# Designing a minibinder against an archaeal BrnT family toxin

The target is an archaeal BrnT family toxin, possibly a single domain of the full protein. The site spans a face of β-strands, neighbouring loops and a helical stretch near the C-terminus.

Target sequence: MVNWNNLDLEFDKHAFKHGIKDYEIEQIFKGKIYKRKIYFNKELRYQVIGEVFGKLMMVIAVPLGNDRLNVFSARMAPEYKEIYDNKAK

Starting binder, a 94-residue minibinder: NEEEEFKQVQLEANKVMAEFLIDFKEKHGNNFDKEEVIKKGKEVIKSKEIQNIIKGLSKEDTLLVISVLEYAIDYFIDEPESVEEFKEFVKDFQ

This is the structural model for those sequences.
Amino acid sequence: MVNWNNLDLEFDKHAFKHGIKDYEIEQIFKGKIYKRKIYFNKELRYQVIGEVFGKLMMVIAVPLGNDRLNVFSARMAPEYKEIYDNKAK
Amino acid sequence: NEEEEFKQVQLEANKVMAEFLIDFKEKHGNNFDKEEVIKKGKEVIKSKEIQNIIKGLSKEDTLLVISVLEYAIDYFIDEPESVEEFKEFVKDFQ
């Protein structure tokens, strides 16, 4: 089980291609988030939707065990606001 | 159980997108128009095949499945050799 209150993040080089900074990604996980297990092909990922500095963002990350995640993607995601408003905790 | 059902729906949708990306790469190689693969990938998302796969999902689960399909398109655009991963997935889906 991942301890979402004390995560250690790594970043794949592709995490930054949409201009989201590492400190913004770190900040996403400190607020209210919606998270779900998803699968890319057959590989488990976590999809995380959160808000930072008034901007809604989506992160896709690989769990590495020991409360570590490797972030593969982060982007602006205003289209998913309904999920965030209804489910984020 | 709902979570296992959601996973299976997601895997079925992933397979359809993987098959499209494999075929697209075969036809266009590495020198392709990014906007074309985005346009055609979105057409696959809206196709009857994908819509039939996801029709039983809640609106929220539907959006999550779609987000993963969109991510697969972006991943292919950045790394077209990812089709080898898609091929492995499709082969093992049997």

All structures and binding outcomes here come from computation, and none has been measured. Each mutant is compared with the template, the best design up to that point. Mutations are always in the binder.

## 1. V68I, D74R and F89T

V68 in helix 4 packs on target I38, and nearby D74 grazes target K17. F89 in helix 5 rests on target N41 and K42. Predicted binding is reduced. The mutant cannot be placed on the target with confidence, so the responsible mutation is unclear.

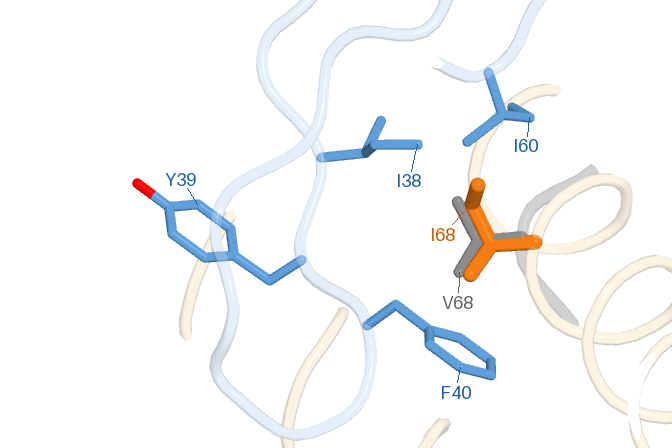
V68I near target I38, Y39, F40 and I60, with the old side chain gray, the new one orange and target residues blue. Dashes in these pictures mark polar contacts in a single prediction; only those that persist from model to model count as bonds in the text.

## 2. L63R

L63 in helix 4 packs against target Y80 and I83. The mutant ranks lower. The arginine only brushes that helix, and binder E70 loses its salt bridge to target R75. A long, charged side chain probably covers this nonpolar patch poorly.

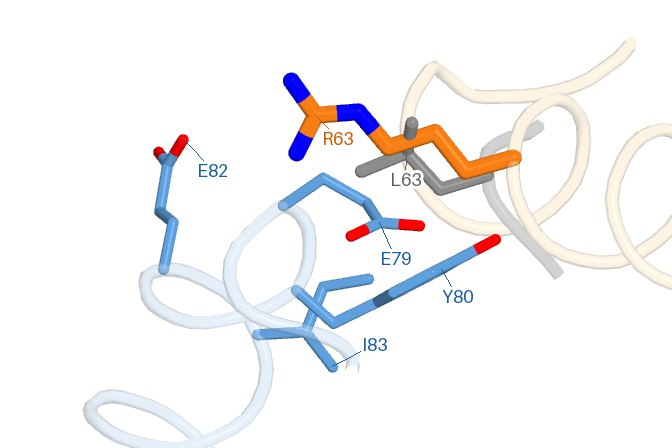
L63R beside target E79, Y80, E82 and I83.

## 3. E3R

E3 in helix 1 forms a salt bridge with target R36. By the model, the mutant is less likely to bind. The arginine just reaches target K37, and binder F6 stops packing on target R36. The likely cost is a positive charge facing a basic strand.

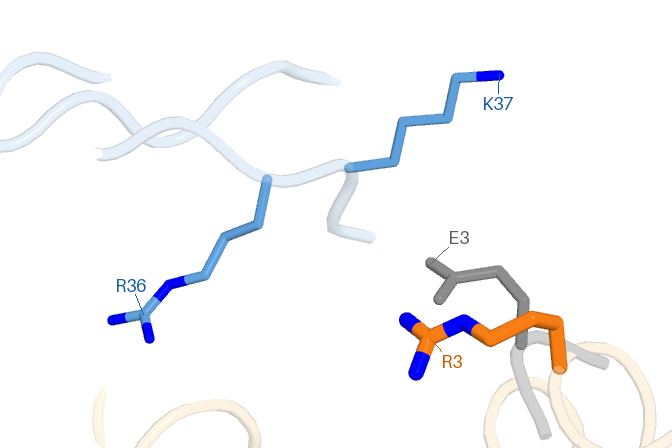
E3R with target R36 and K37.

## 4. F89L

The F89 ring lies against the target loop at N41 and K42. With leucine, predicted binding is reduced. L89 keeps only the K42 contact, and binder N14 loses its hydrogen bond to the target N41 backbone. Binder E85 and D92 gain polar contacts with the loop, but these apparently do not compensate.

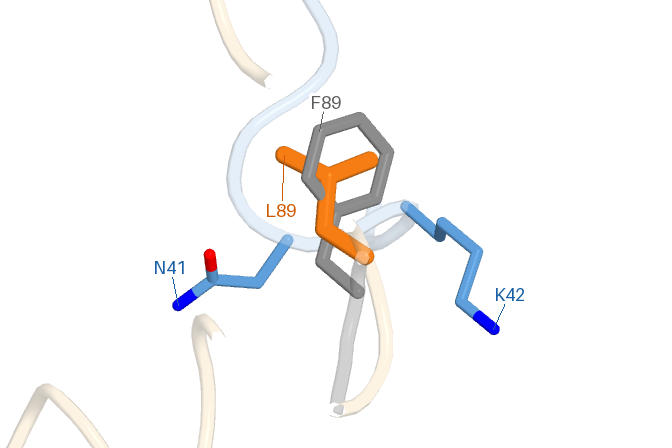
F89L next to target N41 and K42.

## 5. K7R, L11D and E60L

In helix 1, K7 packs on target Y39 and L11 on target K42. E60 in helix 4 lies against target I83 and forms a salt bridge with target K87. The mutant ranks far lower, and no reliable complex emerges. Removing the acid at 60 or the nonpolar side chain at 11 could each contribute.

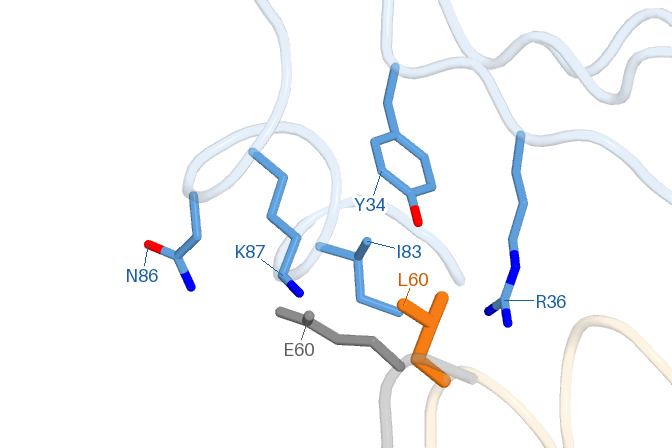
E60L among target Y34, R36, I83, N86 and K87.

## 6. L63Y, F89W and D92A

L63 contacts target Y80 and I83, F89 contacts target N41 and K42, and D92 in helix 5 makes a backbone hydrogen bond with target K42. Predicted binding is greatly reduced. The larger rings may crowd the interface, but without a trustworthy pose this is conjecture.

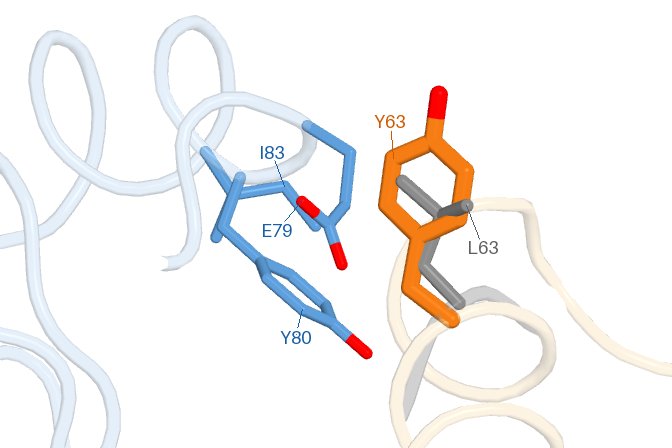
L63Y beside target E79, Y80 and I83.

## 7. E60W, S67Y and E70F

In helix 4, E60 pairs with target K87 and E70 with target R75. S67 hydrogen-bonds to target Q47 and packs on target M58 and Y80. The model finds this mutant much less likely to bind and settles on no convincing arrangement. The aromatics remove charge pairs and add bulk, though their effects cannot be separated.

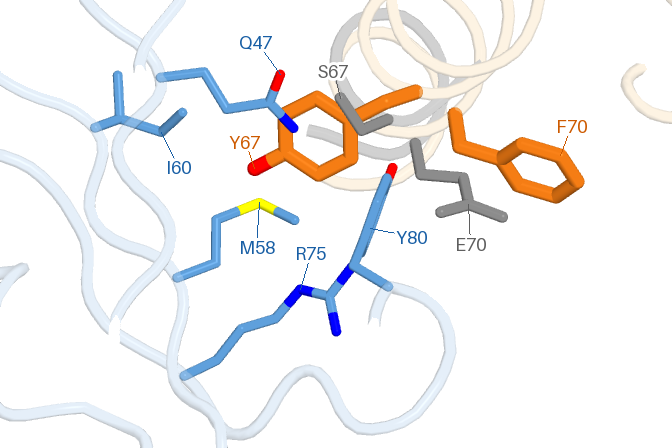
S67Y and E70F with target Q47, M58, I60, R75 and Y80.

## 8. N14Q

N14 in helix 1 hydrogen-bonds to the target backbone at Y39 and N41. Predicted binding is greatly improved, and this mutant becomes the template.

Glutamine keeps those bonds. Binder A72 now packs on target F40, and binder S67 hydrogen-bonds to target Y80, while the contacts of binder E3 and F6 with target R36 fade. The extra methylene may let the amide reach the backbone while helix 4 seats more comfortably.

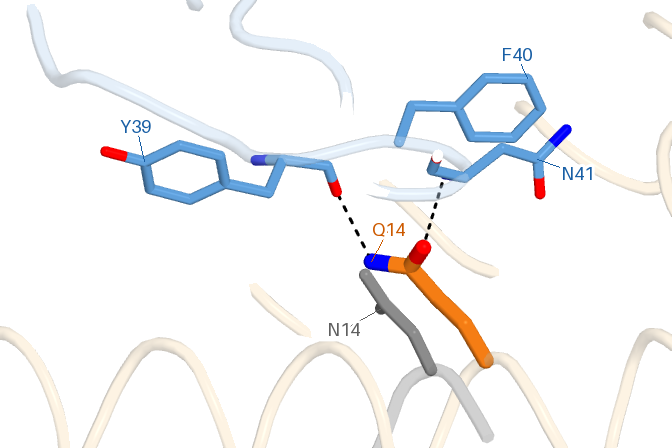
N14Q alongside target Y39, F40 and N41.

## 9. F6L, L11Y and E79R

In helix 1, F6 now only skims target R36, and L11 packs on target K42. Binder E79, in the loop after helix 4, pairs with target K13 and rests on target H14. The mutant ranks higher, and all three mutations enter the template.

L6 remains marginal. Y11 spans target Y39 and K42, R79 forms a salt bridge with target D12, and binder Y75 gains packing on target F72. The broader ring and the new charge partner are both plausible causes, but neither is tested alone.

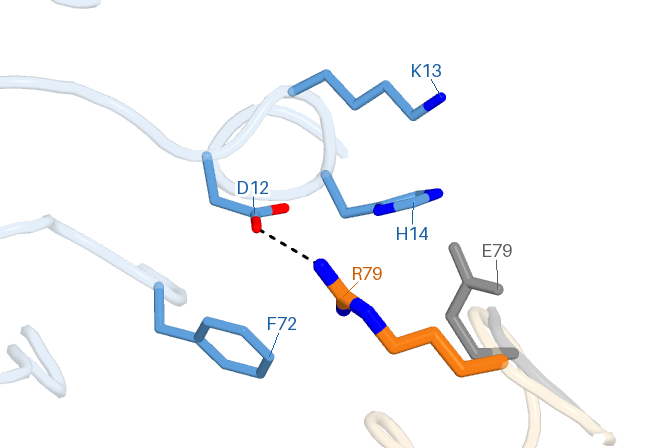
Binder E79R near target D12, K13, H14 and F72.

## 10. V68L

V68 sits on target I38 in the sheet. Predicted binding is essentially unchanged, so the template stays. Leucine packs on target F40 instead, apparently trading one hydrophobic contact for a comparable one.

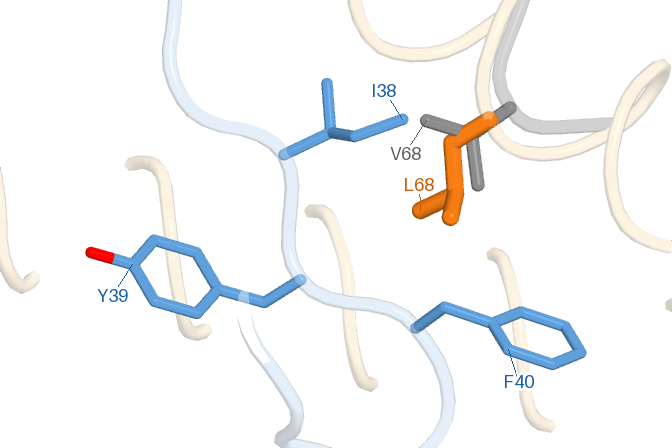
V68L with target I38, Y39 and F40.

## 11. E70M

E70 forms a salt bridge with target R75. The mutant ranks about level with the template and is not adopted. Methionine finds no lasting partner, while binder L64 and S67 gain hydrogen bonds to target Y80. The salt bridge may be worth little, or these gains may offset its loss.

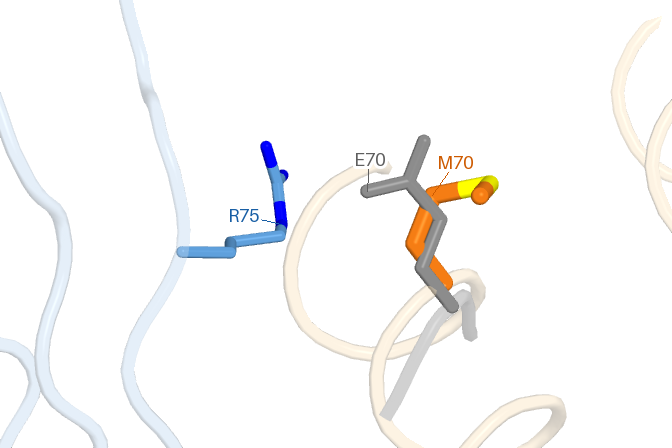
E70M and target R75.

## 12. E60D, L63I and E85G

E60 hydrogen-bonds to target Y34, packs on target I83 and pairs with target R36 and K87. L63 lies on target E79 and Y80, and E85 in helix 5 grazes target N41. Predicted binding is reduced.

The shorter D60 keeps target I83 and K87 but loses Y34 and R36. I63 packs on target Y80 and I83, and G85 stays peripheral. Lost reach at 60 is a plausible cause, although glycine could also destabilize helix 5.

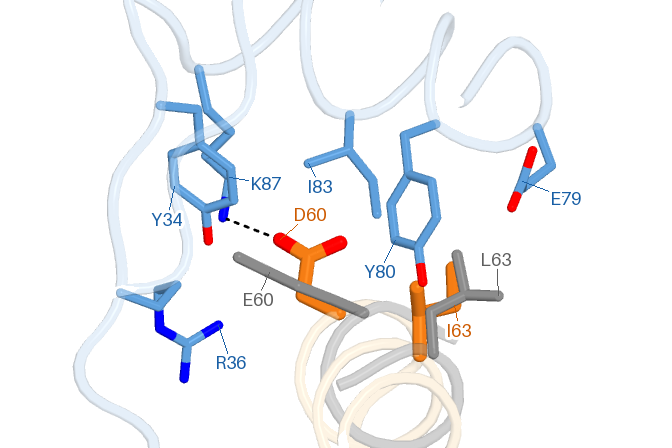
E60D and L63I with target Y34, R36, E79, Y80, I83 and K87.

## 13. L64D

L64 in helix 4 packs on target R36 and I38. This mutant is less likely to bind, by the model. Aspartate gains a salt bridge to target R36 and hydrogen bonds to target Q47 and Y80, but leaves I38. These bonds probably fail to repay the lost packing and the cost of stripping water from a carboxylate.

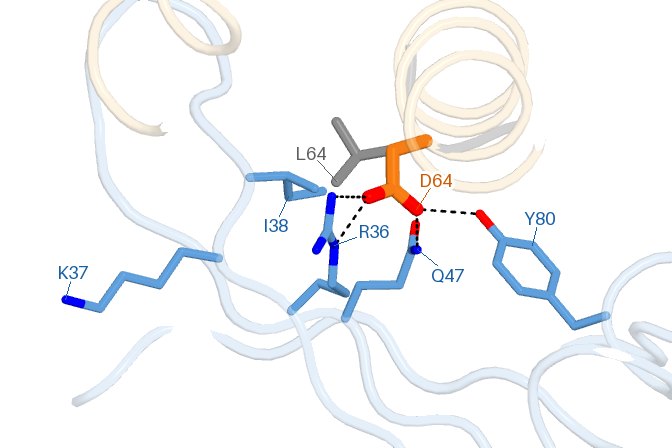
L64D among target R36, K37, I38, Q47 and Y80.

## 14. L63Q

L63 packs on target E79 and Y80, with a backbone hydrogen bond to Y80. Predicted binding holds about steady, and the template is retained. Glutamine preserves the Y80 contacts and hydrogen-bonds to the target E79 backbone. Unlike arginine, this neutral side chain seems able to stay against the helix.

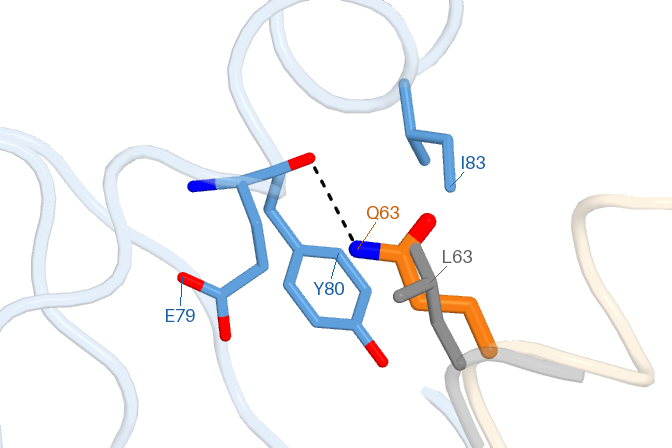
L63Q beside target E79, Y80 and I83.

## 15. F89I

F89 still rests on target N41 and K42. The ranking is much the same, so phenylalanine stays. Isoleucine packs on target F40 and N41, while binder F93 takes up target K42. This coverage may explain the contrast with F89L, though that mutant comes from an earlier template.

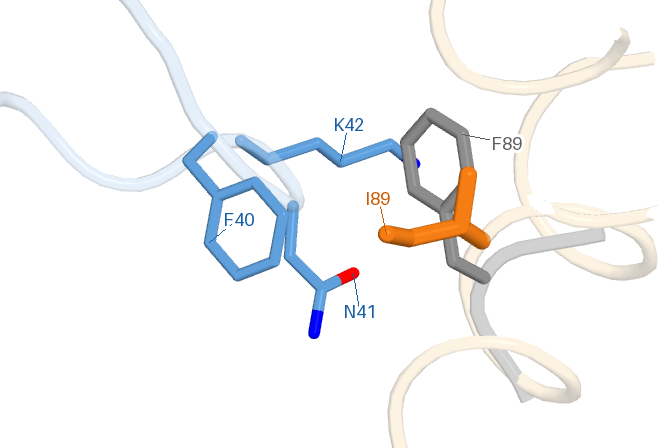
F89I with target F40, N41 and K42.

## 16. A72M

A72 in helix 4 packs on target F40. Predicted binding is effectively unchanged, and the mutation is not kept. Methionine touches the same ring, suggesting there is room for a longer side chain but little to gain.

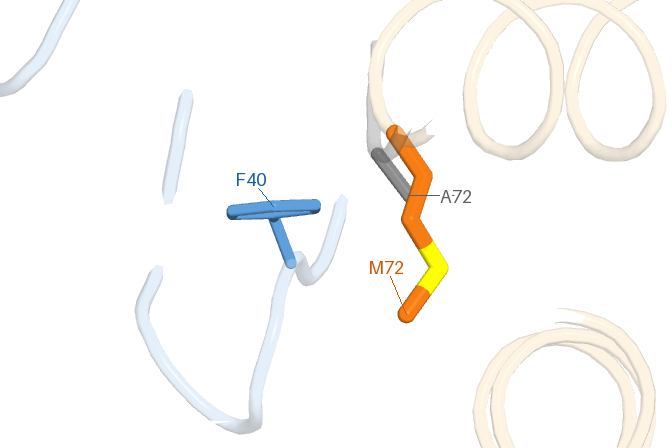
A72M against target F40.

## 17. K7R, R79D and D92E

K7 packs on target Y39, R79 pairs with target D12, and D92 lightly touches target K42. The mutant ranks lower. R7 keeps its contact and E92 gains a salt bridge to target K42, but D79 has no stable partner. Placing an acid near target D12 is the likeliest cause, although the mutation is not isolated.

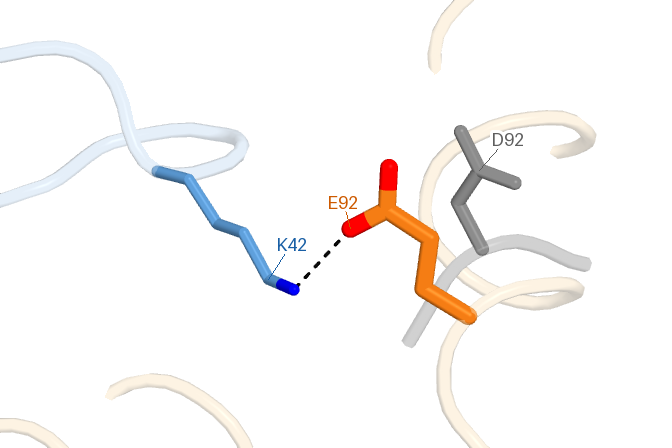
D92E next to target K42.

## The best design

The best design comes from mutant 9 and carries F6L, L11Y, N14Q and E79R. It ranks far above the starting binder, and its interface is predicted with confidence.

Final sequence: NEEEELKQVQYEAQKVMAEFLIDFKEKHGNNFDKEEVIKKGKEVIKSKEIQNIIKGLSKEDTLLVISVLEYAIDYFIDRPESVEEFKEFVKDFQ

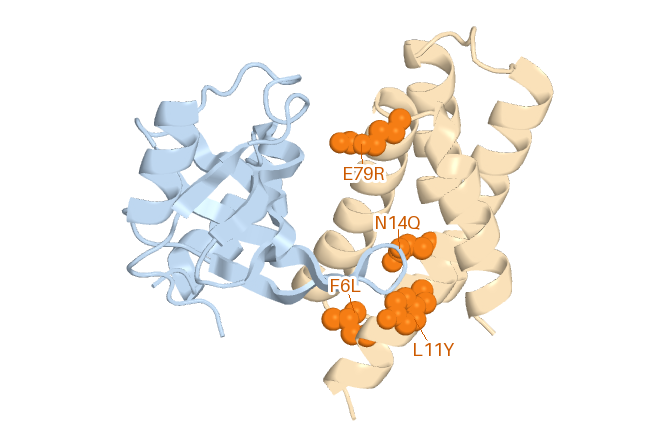
The final complex, with the target pale blue, the binder pale orange and side chains that differ from the start as orange spheres.

## What this target wants

The predictions favor a hydrophobic center over target I38, F40 and F72, supplied by binder L64, V68, Y71, A72, Y75 and F86. Leucine at 68 and methionine at 72 are tolerated without benefit. Glutamine at binder position 14, bonded to the target backbone at Y39 and N41, gives the clearest predicted gain from a single mutation.

Around this center, the model prefers binder glutamate at 60 facing target R36 and K87, tyrosine at 11 across target Y39 and K42, and arginine at 79 near target D12, though the evidence for each comes from combined mutations. Binder position 63 accepts leucine or glutamine, 89 accepts phenylalanine or isoleucine, and the salt bridge at 70 appears dispensable.

The predictions argue against arginine at binder positions 3 or 63, aspartate at 64 even when it adds polar bonds, leucine at 89 in the starting design, and several bulky aromatics introduced together.